The target is DNA-directed RNA polymerase subunit H from the DPANN group, possibly a single domain of it.

Target sequence: MRGDMVEKKIDILKHVLVPKHQILSEKEKLQVLEEYNISPIQLPVIKSKDPIVKAMDAKIGDIIMILRKGPSGEYKYYRRVAD

Starting nanobody, numbered sequentially like the target: QVQLQESGGGLVQAGGSLRLSCAASGSKGSINIMGWYRQAPGKEREFVAGIHIVGNTEYADSVKGRFTISRDNAKNTVYLQMNSLKPEDTAVYYCAVVNRLDGDYEPGEESAYDYWGQGTQVTVSS

Predicted structure:
Amino acid sequence: MRGDMVEKKIDILKHVLVPKHQILSEKEKLQVLEEYNISPIQLPVIKSKDPIVKAMDAKIGDIIMILRKGPSGEYKYYRRVAD
Amino acid sequence: QVQLQESGGGLVQAGGSLRLSCAASGSKGSINIMGWYRQAPGKEREFVAGIHIVGNTEYADSVKGRFTISRDNAKNTVYLQMNSLKPEDTAVYYCAVVNRLDGDYEPGEESAYDYWGQGTQVTVSS
Repeated sequence: MRGDMVEKKIDILKHVLVPKHQILSEKEKLQVLEEYNISPIQLPVIKSKDPIVKAMDAKIGDIIMILRKGPSGEYKYYRRVAD
Repeated sequence: QVQLQESGGGLVQAGGSLRLSCAASGSKGSINIMGWYRQAPGKEREFVAGIHIVGNTEYADSVKGRFTISRDNAKNTVYLQMNSLKPEDTAVYYCAVVNRLDGDYEPGEESAYDYWGQGTQVTVSS
């Protein structure tokens, strides 16, 4: 069900940019990898062909931070662009 | 194939503590989510706690504040620290993992878990 209610036009880019998705800087990327003691290939993947990835102009190798809502409030989740 | 080996179960008195561990081996990629489920006799299996590879956690309401989940990504090992144990915590505790990178899964989403351990018995006496 996630993502299938998101509009696929100009409004999708607006939804993607409003606190849900952000491309990490190189500094932020290294901080996340060190914090969780992982390499980039261990991260969950988002496909380079994904409409959200295209709308953000994200490139393979970018790490995207996603603000998700859980029972205790918002939390950060991370995916690597790959394919 | 991912293999899961639980340890740390046993008999403890109410108010006591136990620490469960589960090591995952055989994965060639990342283990997205590691979690704990439990099943008491005559009851359905229920979610206890789960943790994403990037540290985000979820707990069942019944254990919140008493149980802490953590993971060591270098060892592909998940831990469950169980404090202030109650007789109703008595169950077989199962380690489970989501070993998929290309989905959007939550720690409490039971159908997402594709590998399950054999379970370790936890018994809390009064």

Every structure and every judgment about binding here came from prediction, and none was measured.

The first variant made two edits in the binder's CDR3, N99→D and D102→Y. N99 had no steady contact with the target, and D102 only grazed the target's V45 and R79. The pair was predicted to be helpful and became the baseline. D99 also stayed out of contact, while Y102 lay against the target's V45 and K47. Elsewhere, the binder's L101 lost its contact with target P44, and its Y105 lost a backbone hydrogen bond to target R68. An aromatic ring can cover a valine and the hydrocarbon stem of a lysine far better than a short carboxylate can. That made Y102 the plausible source of the gain, although neither edit was tested alone.

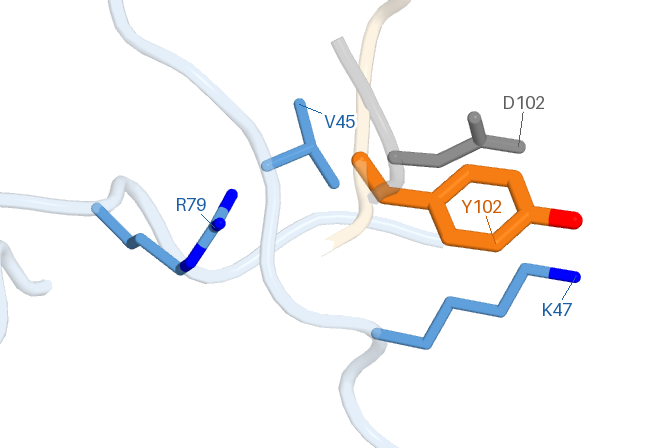
D102→Y beside target V45, K47 and R79, with the old side chain in gray, the new one in orange and the target's residues in blue. Throughout, dashed lines are the polar contacts of just the one model drawn; the discussion ignores those that don't recur across predictions.

Next came L101→G in CDR3. The leucine's one steady contact was a hydrogen bond from its backbone to the backbone of target V45. The edit was predicted to be harmless, with no clear gain, and was not kept. G101 made the same bond, while the binder's H52 gained contact with target Y75 and its Y105 regained the bond to R68. A bond between backbones needs no particular side chain, which probably explained why the leucine was dispensable in this baseline.

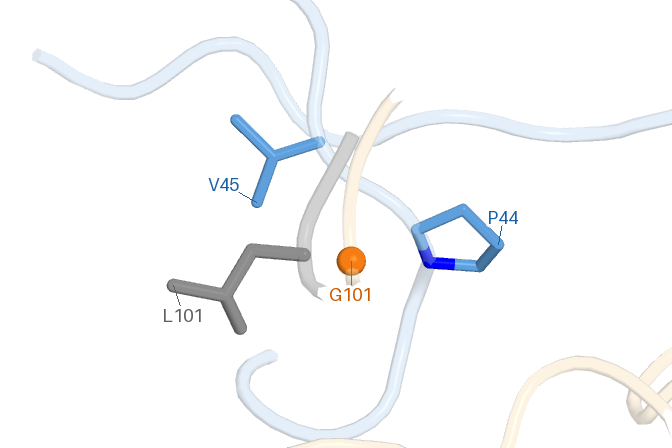
L101→G, with target P44 and V45.

L101→F was then paired with Y105→R. In the baseline, L101 made its backbone bond to target V45, and Y105 merely brushed target R68. This variant was expected to be a much weaker binder. The prediction found no reliable way to place it on the target, so there were no new contacts to read. A rigid ring might have crowded the backbone pairing, or the new arginine might have been repelled by R68, but the two effects could not be separated.

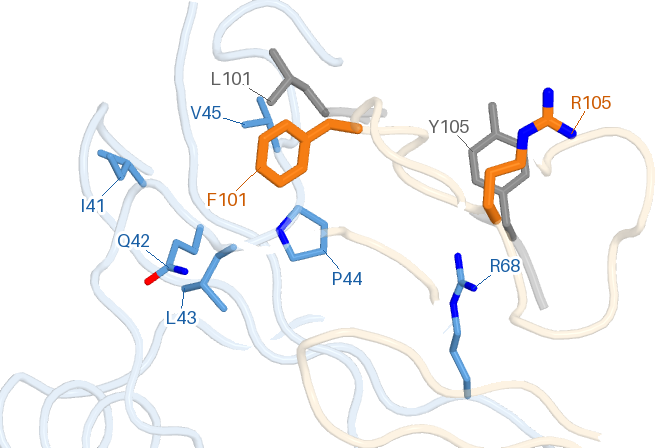
L101→F and Y105→R, with target I41, Q42, L43, P44, V45 and R68.

Another variant combined N32→F in CDR1 with V54→W in CDR2. N32 hydrogen-bonded to target Y77. V54 nestled against the target's Y36, Y77 and Y78, and its backbone hydrogen-bonded to Y36. The result was a large predicted loss, with no convincing complex. Phenylalanine cannot supply asparagine's side-chain hydrogen bond, and tryptophan may have been too big for a space among three tyrosines. Either could have been responsible.

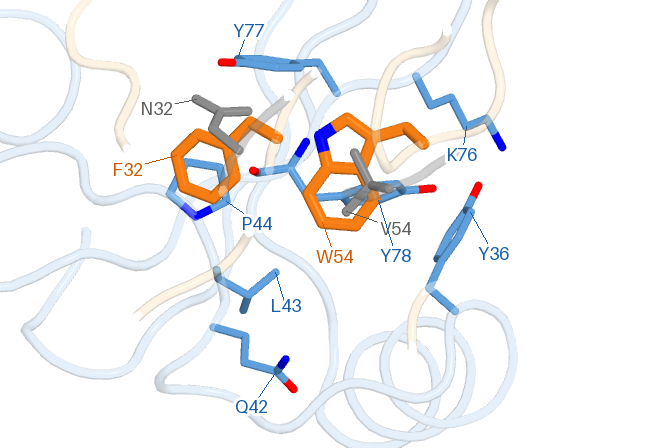
N32→F and V54→W, with target Y36, Q42, L43, P44, K76, Y77 and Y78.

The single edit I53→F changed a CDR2 residue that rested on the target's I38, Q42 and P44. It was predicted to weaken binding severely, and the nanobody no longer had a well-defined position on the target. Because both side chains are hydrophobic, the likely problem was shape. A compact, branched isoleucine fitted this patch, whereas a longer, flat ring apparently did not.

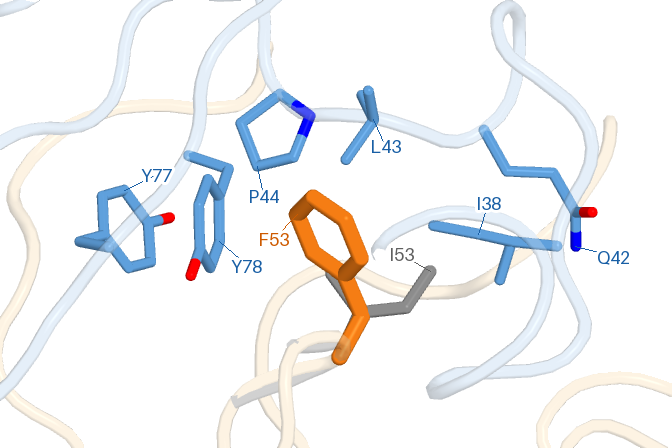
I53→F laid onto the earlier design's pose, with target I38, Q42, L43, P44, Y77 and Y78.

Back in CDR3, Y102→L was tried together with Y105→E. Y102 covered the target's V45 and K47, while Y105 had only a glancing contact with R68. The variant came out far behind in the prediction and gave no trustworthy binding mode. Leucine offered less surface than tyrosine and no polar group, which may have mattered. A glutamate near R68 might have attracted the arginine, but any such benefit did not rescue the pair.

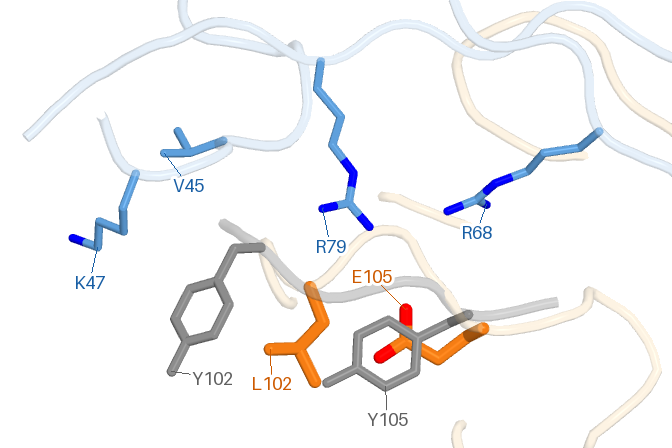
Y102→L and Y105→E, with target V45, K47, R68 and R79.

Y102→F removed only the hydroxyl from the ring that lay on target V45 and K47. This edit was predicted to be very harmful, leaving the complex unresolved. The result suggested that a polar tip mattered on this ring, and that hydrophobic bulk alone was not enough. The baseline's contacts did not explain the size of the loss, especially since the starting design had docked with aspartate here.

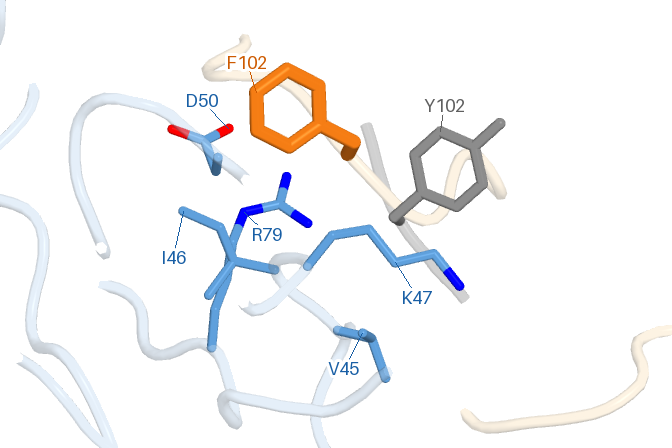
Y102→F, with target V45, I46, K47, D50 and R79.

The next variant carried S30→A in CDR1 and N56→S in CDR2. S30 touched target Q42 and hydrogen-bonded to its backbone, and N56 leaned on target Y75. Together the edits were predicted to weaken binding greatly, and no credible arrangement of the two proteins emerged. Alanine lacked the serine's hydroxyl, and the shorter side chain at 56 may have fallen short of Y75. Neither edit could be blamed individually.

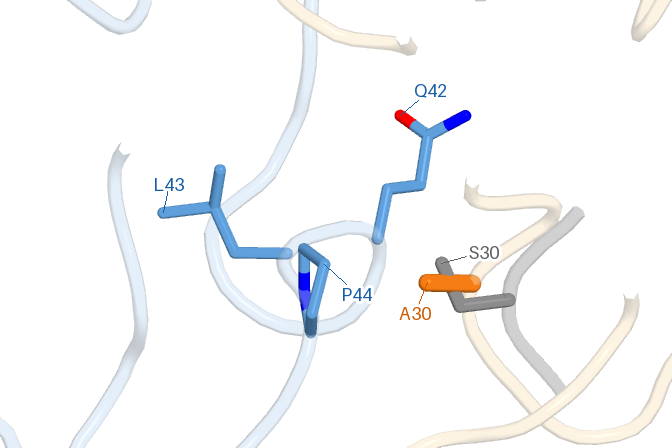
S30→A, with target Q42, L43 and P44.

S30→G, on its own, removed the side chain that touched and hydrogen-bonded to target Q42. It came out ahead in the prediction and joined the baseline. G30 only skimmed Q42, but the binder's L101 now settled against the target's Q42, L43 and P44. Glycine's small size or flexibility may have let the loops seat differently, trading a polar contact for broader packing by CDR3. The serine's hydrogen bond was evidently dispensable, so its loss alone was an unlikely explanation for the preceding result.

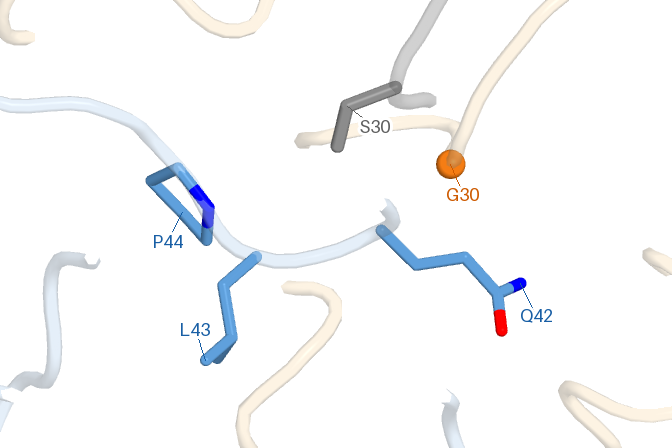
S30→G, with target Q42, L43 and P44.

L101→N and Y102→D followed as a pair. By this stage, L101 covered the target's Q42, L43 and P44 and kept its backbone bond to V45. Y102 lay on V45 and K47 and also hydrogen-bonded to the backbone of target D83. The variant was expected to be a weaker binder and was set aside. N101 touched P44 and made a backbone hydrogen bond to target R79, but the pairing with V45 was gone, and D102 held no steady contact. New contacts of the binder's H52 with Y75 and D104 with R68 did not make up the difference. Two small polar residues probably left too much of this largely nonpolar stretch uncovered.

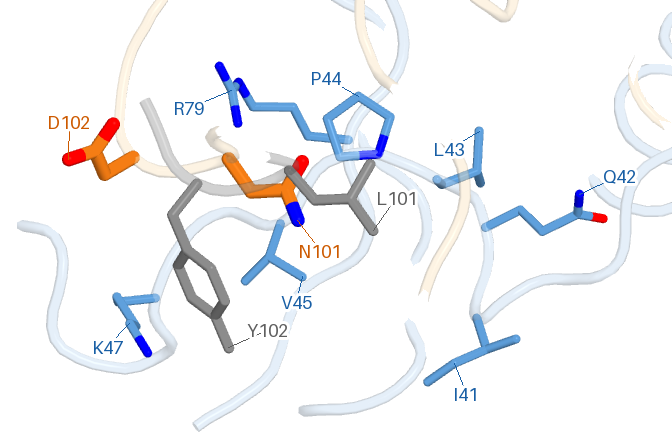
L101→N and Y102→D, with target I41, Q42, L43, P44, V45, K47 and R79.

K28→I changed a CDR1 residue that had no lasting contact with the target. The prediction was essentially unchanged, and the baseline stayed as it was. I28 made no steady contact either, so the swap from charged to hydrophobic presumably lay too far from the interface to matter.

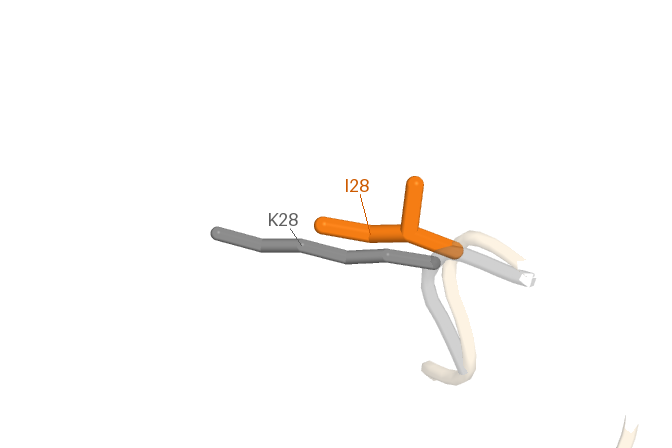
K28→I, with no target residue close enough to be drawn.

N32→H in CDR1 was combined with E58→K in CDR2. N32 hydrogen-bonded to target Y77, and E58 rested against target P71. The pair was a predicted loss and was dropped. H32 bonded instead to the backbone of Q42 and touched P44, while K58 had no steady partner. The binder's N56 gained a hydrogen bond to the backbone of target K76, but L101 lost its packing on Q42, L43 and P44. Histidine may have displaced the leucine from that surface, though the charge reversal at 58 could also have contributed.

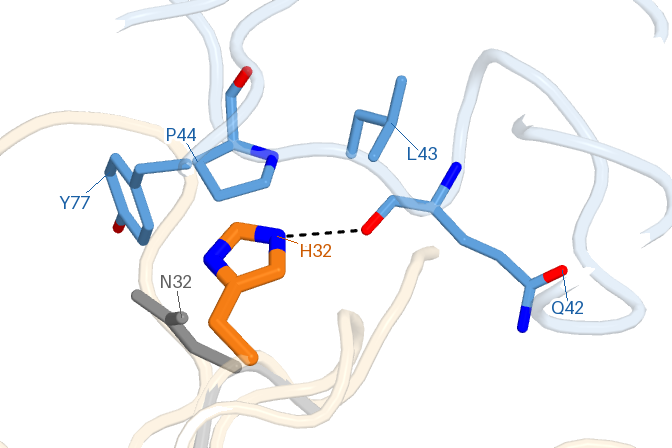
N32→H, with target Q42, L43, P44 and Y77.

The following variant made I53→N and L101→F. I53 sat on the target's I38, Q42 and P44, and L101 covered Q42 through P44 while bonding to the V45 backbone. It fell far behind in the prediction, with no dependable docked structure. Asparagine put a polar amide on a largely hydrophobic patch, and phenylalanine may have been too bulky next to it. L101→F had now appeared in two large predicted losses, but always with another edit, so its own effect remained uncertain.

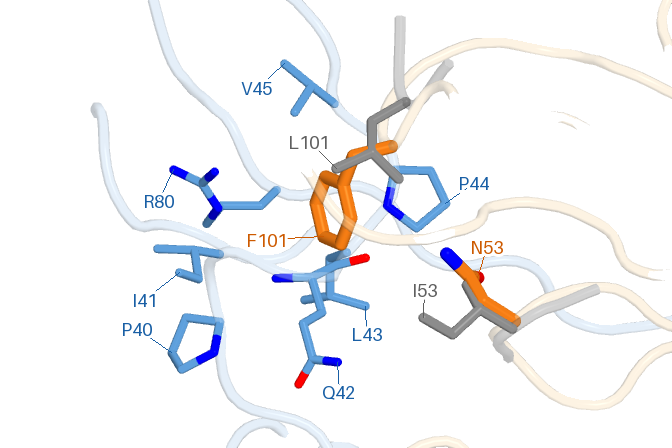
I53→N and L101→F laid onto the earlier design's pose, with target P40, I41, Q42, L43, P44, V45 and R80.

A112→E altered a CDR3 position with no steady target contact. It was predicted to strengthen binding and was carried forward. E112 did not engage the target either. The binder's N56 gained a hydrogen bond to the backbone of target K76, while its E106 lost both a salt bridge to R68 and a hydrogen bond to Y75. These contacts did not account for the gain. A change in loop shape, or a general attraction to the target's basic residues, was possible.

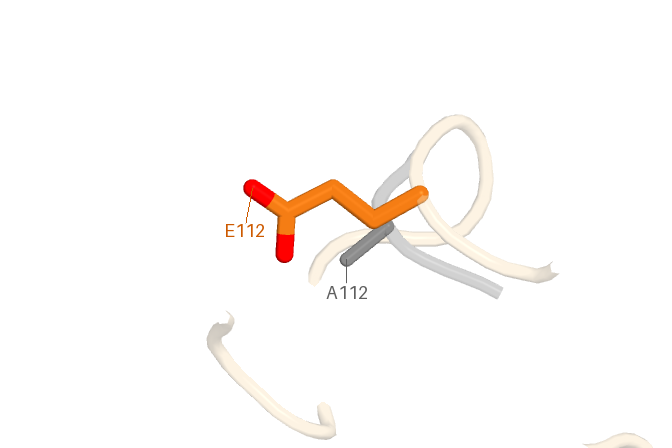
A112→E, with no target residue close enough to be drawn.

K28→I was then tried with H52→R in CDR2. K28 still lacked a steady contact, while H52 lay against target Y77 and hydrogen-bonded to it. This variant was expected to be a stronger binder, and both edits entered the baseline. I28 stayed clear of the target. R52 kept the packing on Y77 without the hydrogen bond and came close to the like-charged target R68. The binder's G103 and D104 lost their backbone hydrogen bond and salt bridge, respectively, to target R79, and D104 formed a salt bridge with R68 in the resulting model. Since K28→I alone had been neutral in an earlier baseline, R52 was the likelier cause. Arginine can stack well on an aromatic ring, and D104 may have eased the repulsion, but the contacts gave no clear explanation.

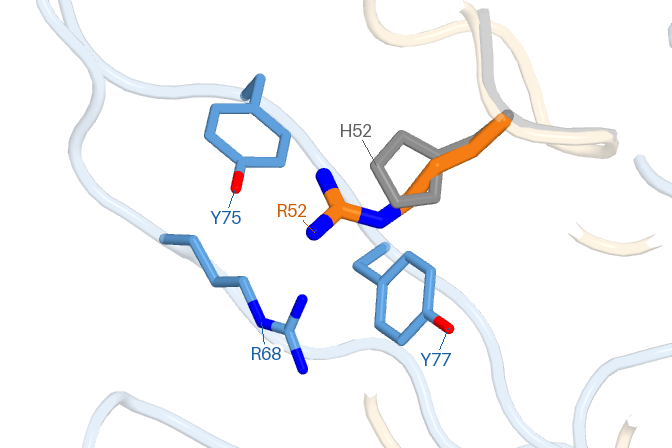
H52→R, with target R68, Y75 and Y77.

G30→D put a side chain back at a CDR1 position that only skimmed target Q42. The edit was predicted to be harmful and was not kept. D30 brushed the target's I41 and Q42 without making a steady bond. It probably cost the loop some flexibility and brought an unpartnered charge to the edge of the interface.

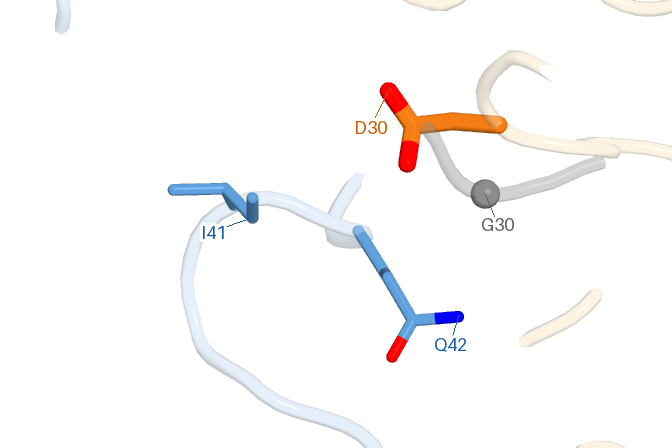
G30→D, with target I41 and Q42.

The best design overall carried K28→I, S30→G, H52→R, N99→D, D102→Y and A112→E. It came out far ahead of the starting nanobody in the prediction, and its interface was modelled with confidence.

Final sequence: QVQLQESGGGLVQAGGSLRLSCAASGSIGGINIMGWYRQAPGKEREFVAGIRIVGNTEYADSVKGRFTISRDNAKNTVYLQMNSLKPEDTAVYYCAVVDRLYGDYEPGEESEYDYWGQGTQVTVSS

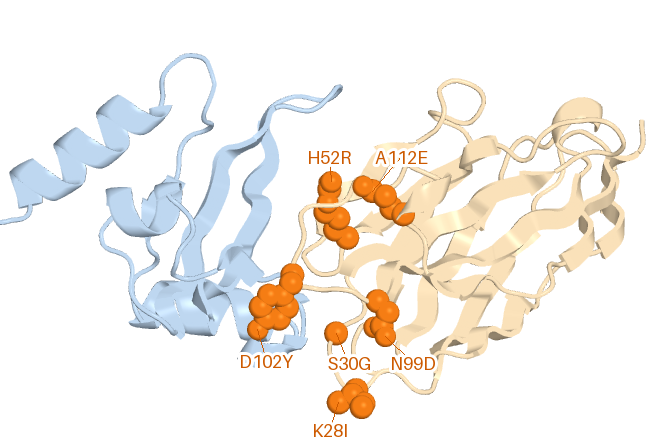
The whole final complex, with the target in pale blue, the binder in pale orange and the side chains that differ from the start as orange spheres.

The predictions favored a binder that covered the target's Y36 to K47 region and its Y75, Y77 and Y78 with closely fitted side chains. In CDR2, that meant compact, branched hydrophobic residues: I53 on target I38, Q42 and P44, and V54 among Y36, Y77 and Y78. The binder's R52 lay on Y77 and its N56 on Y75, while framework N73 touched I38 and hydrogen-bonded to the Y36 backbone. In CDR3, position 101 paired with the backbone of V45, and leucine there added packing once glycine occupied position 30. Position 102 favored tyrosine, with its ring on target V45 and K47 and a hydrogen bond to the D83 backbone. The acidic D104 supplied a partner for target R68, and glutamate was favored at 112 for reasons that remained unclear.

The clearest things to avoid, according to the predictions, were phenylalanine at binder position 53 or 102 and aspartate at 30. Larger rings at 32, 54 or 101, polar replacements at 53 or 101, and charges at 105 also fared poorly, though only in paired edits. Overall, the predictions favored good fit over added bulk, and they tolerated the loss of individual hydrogen bonds and salt bridges when the central packing was preserved.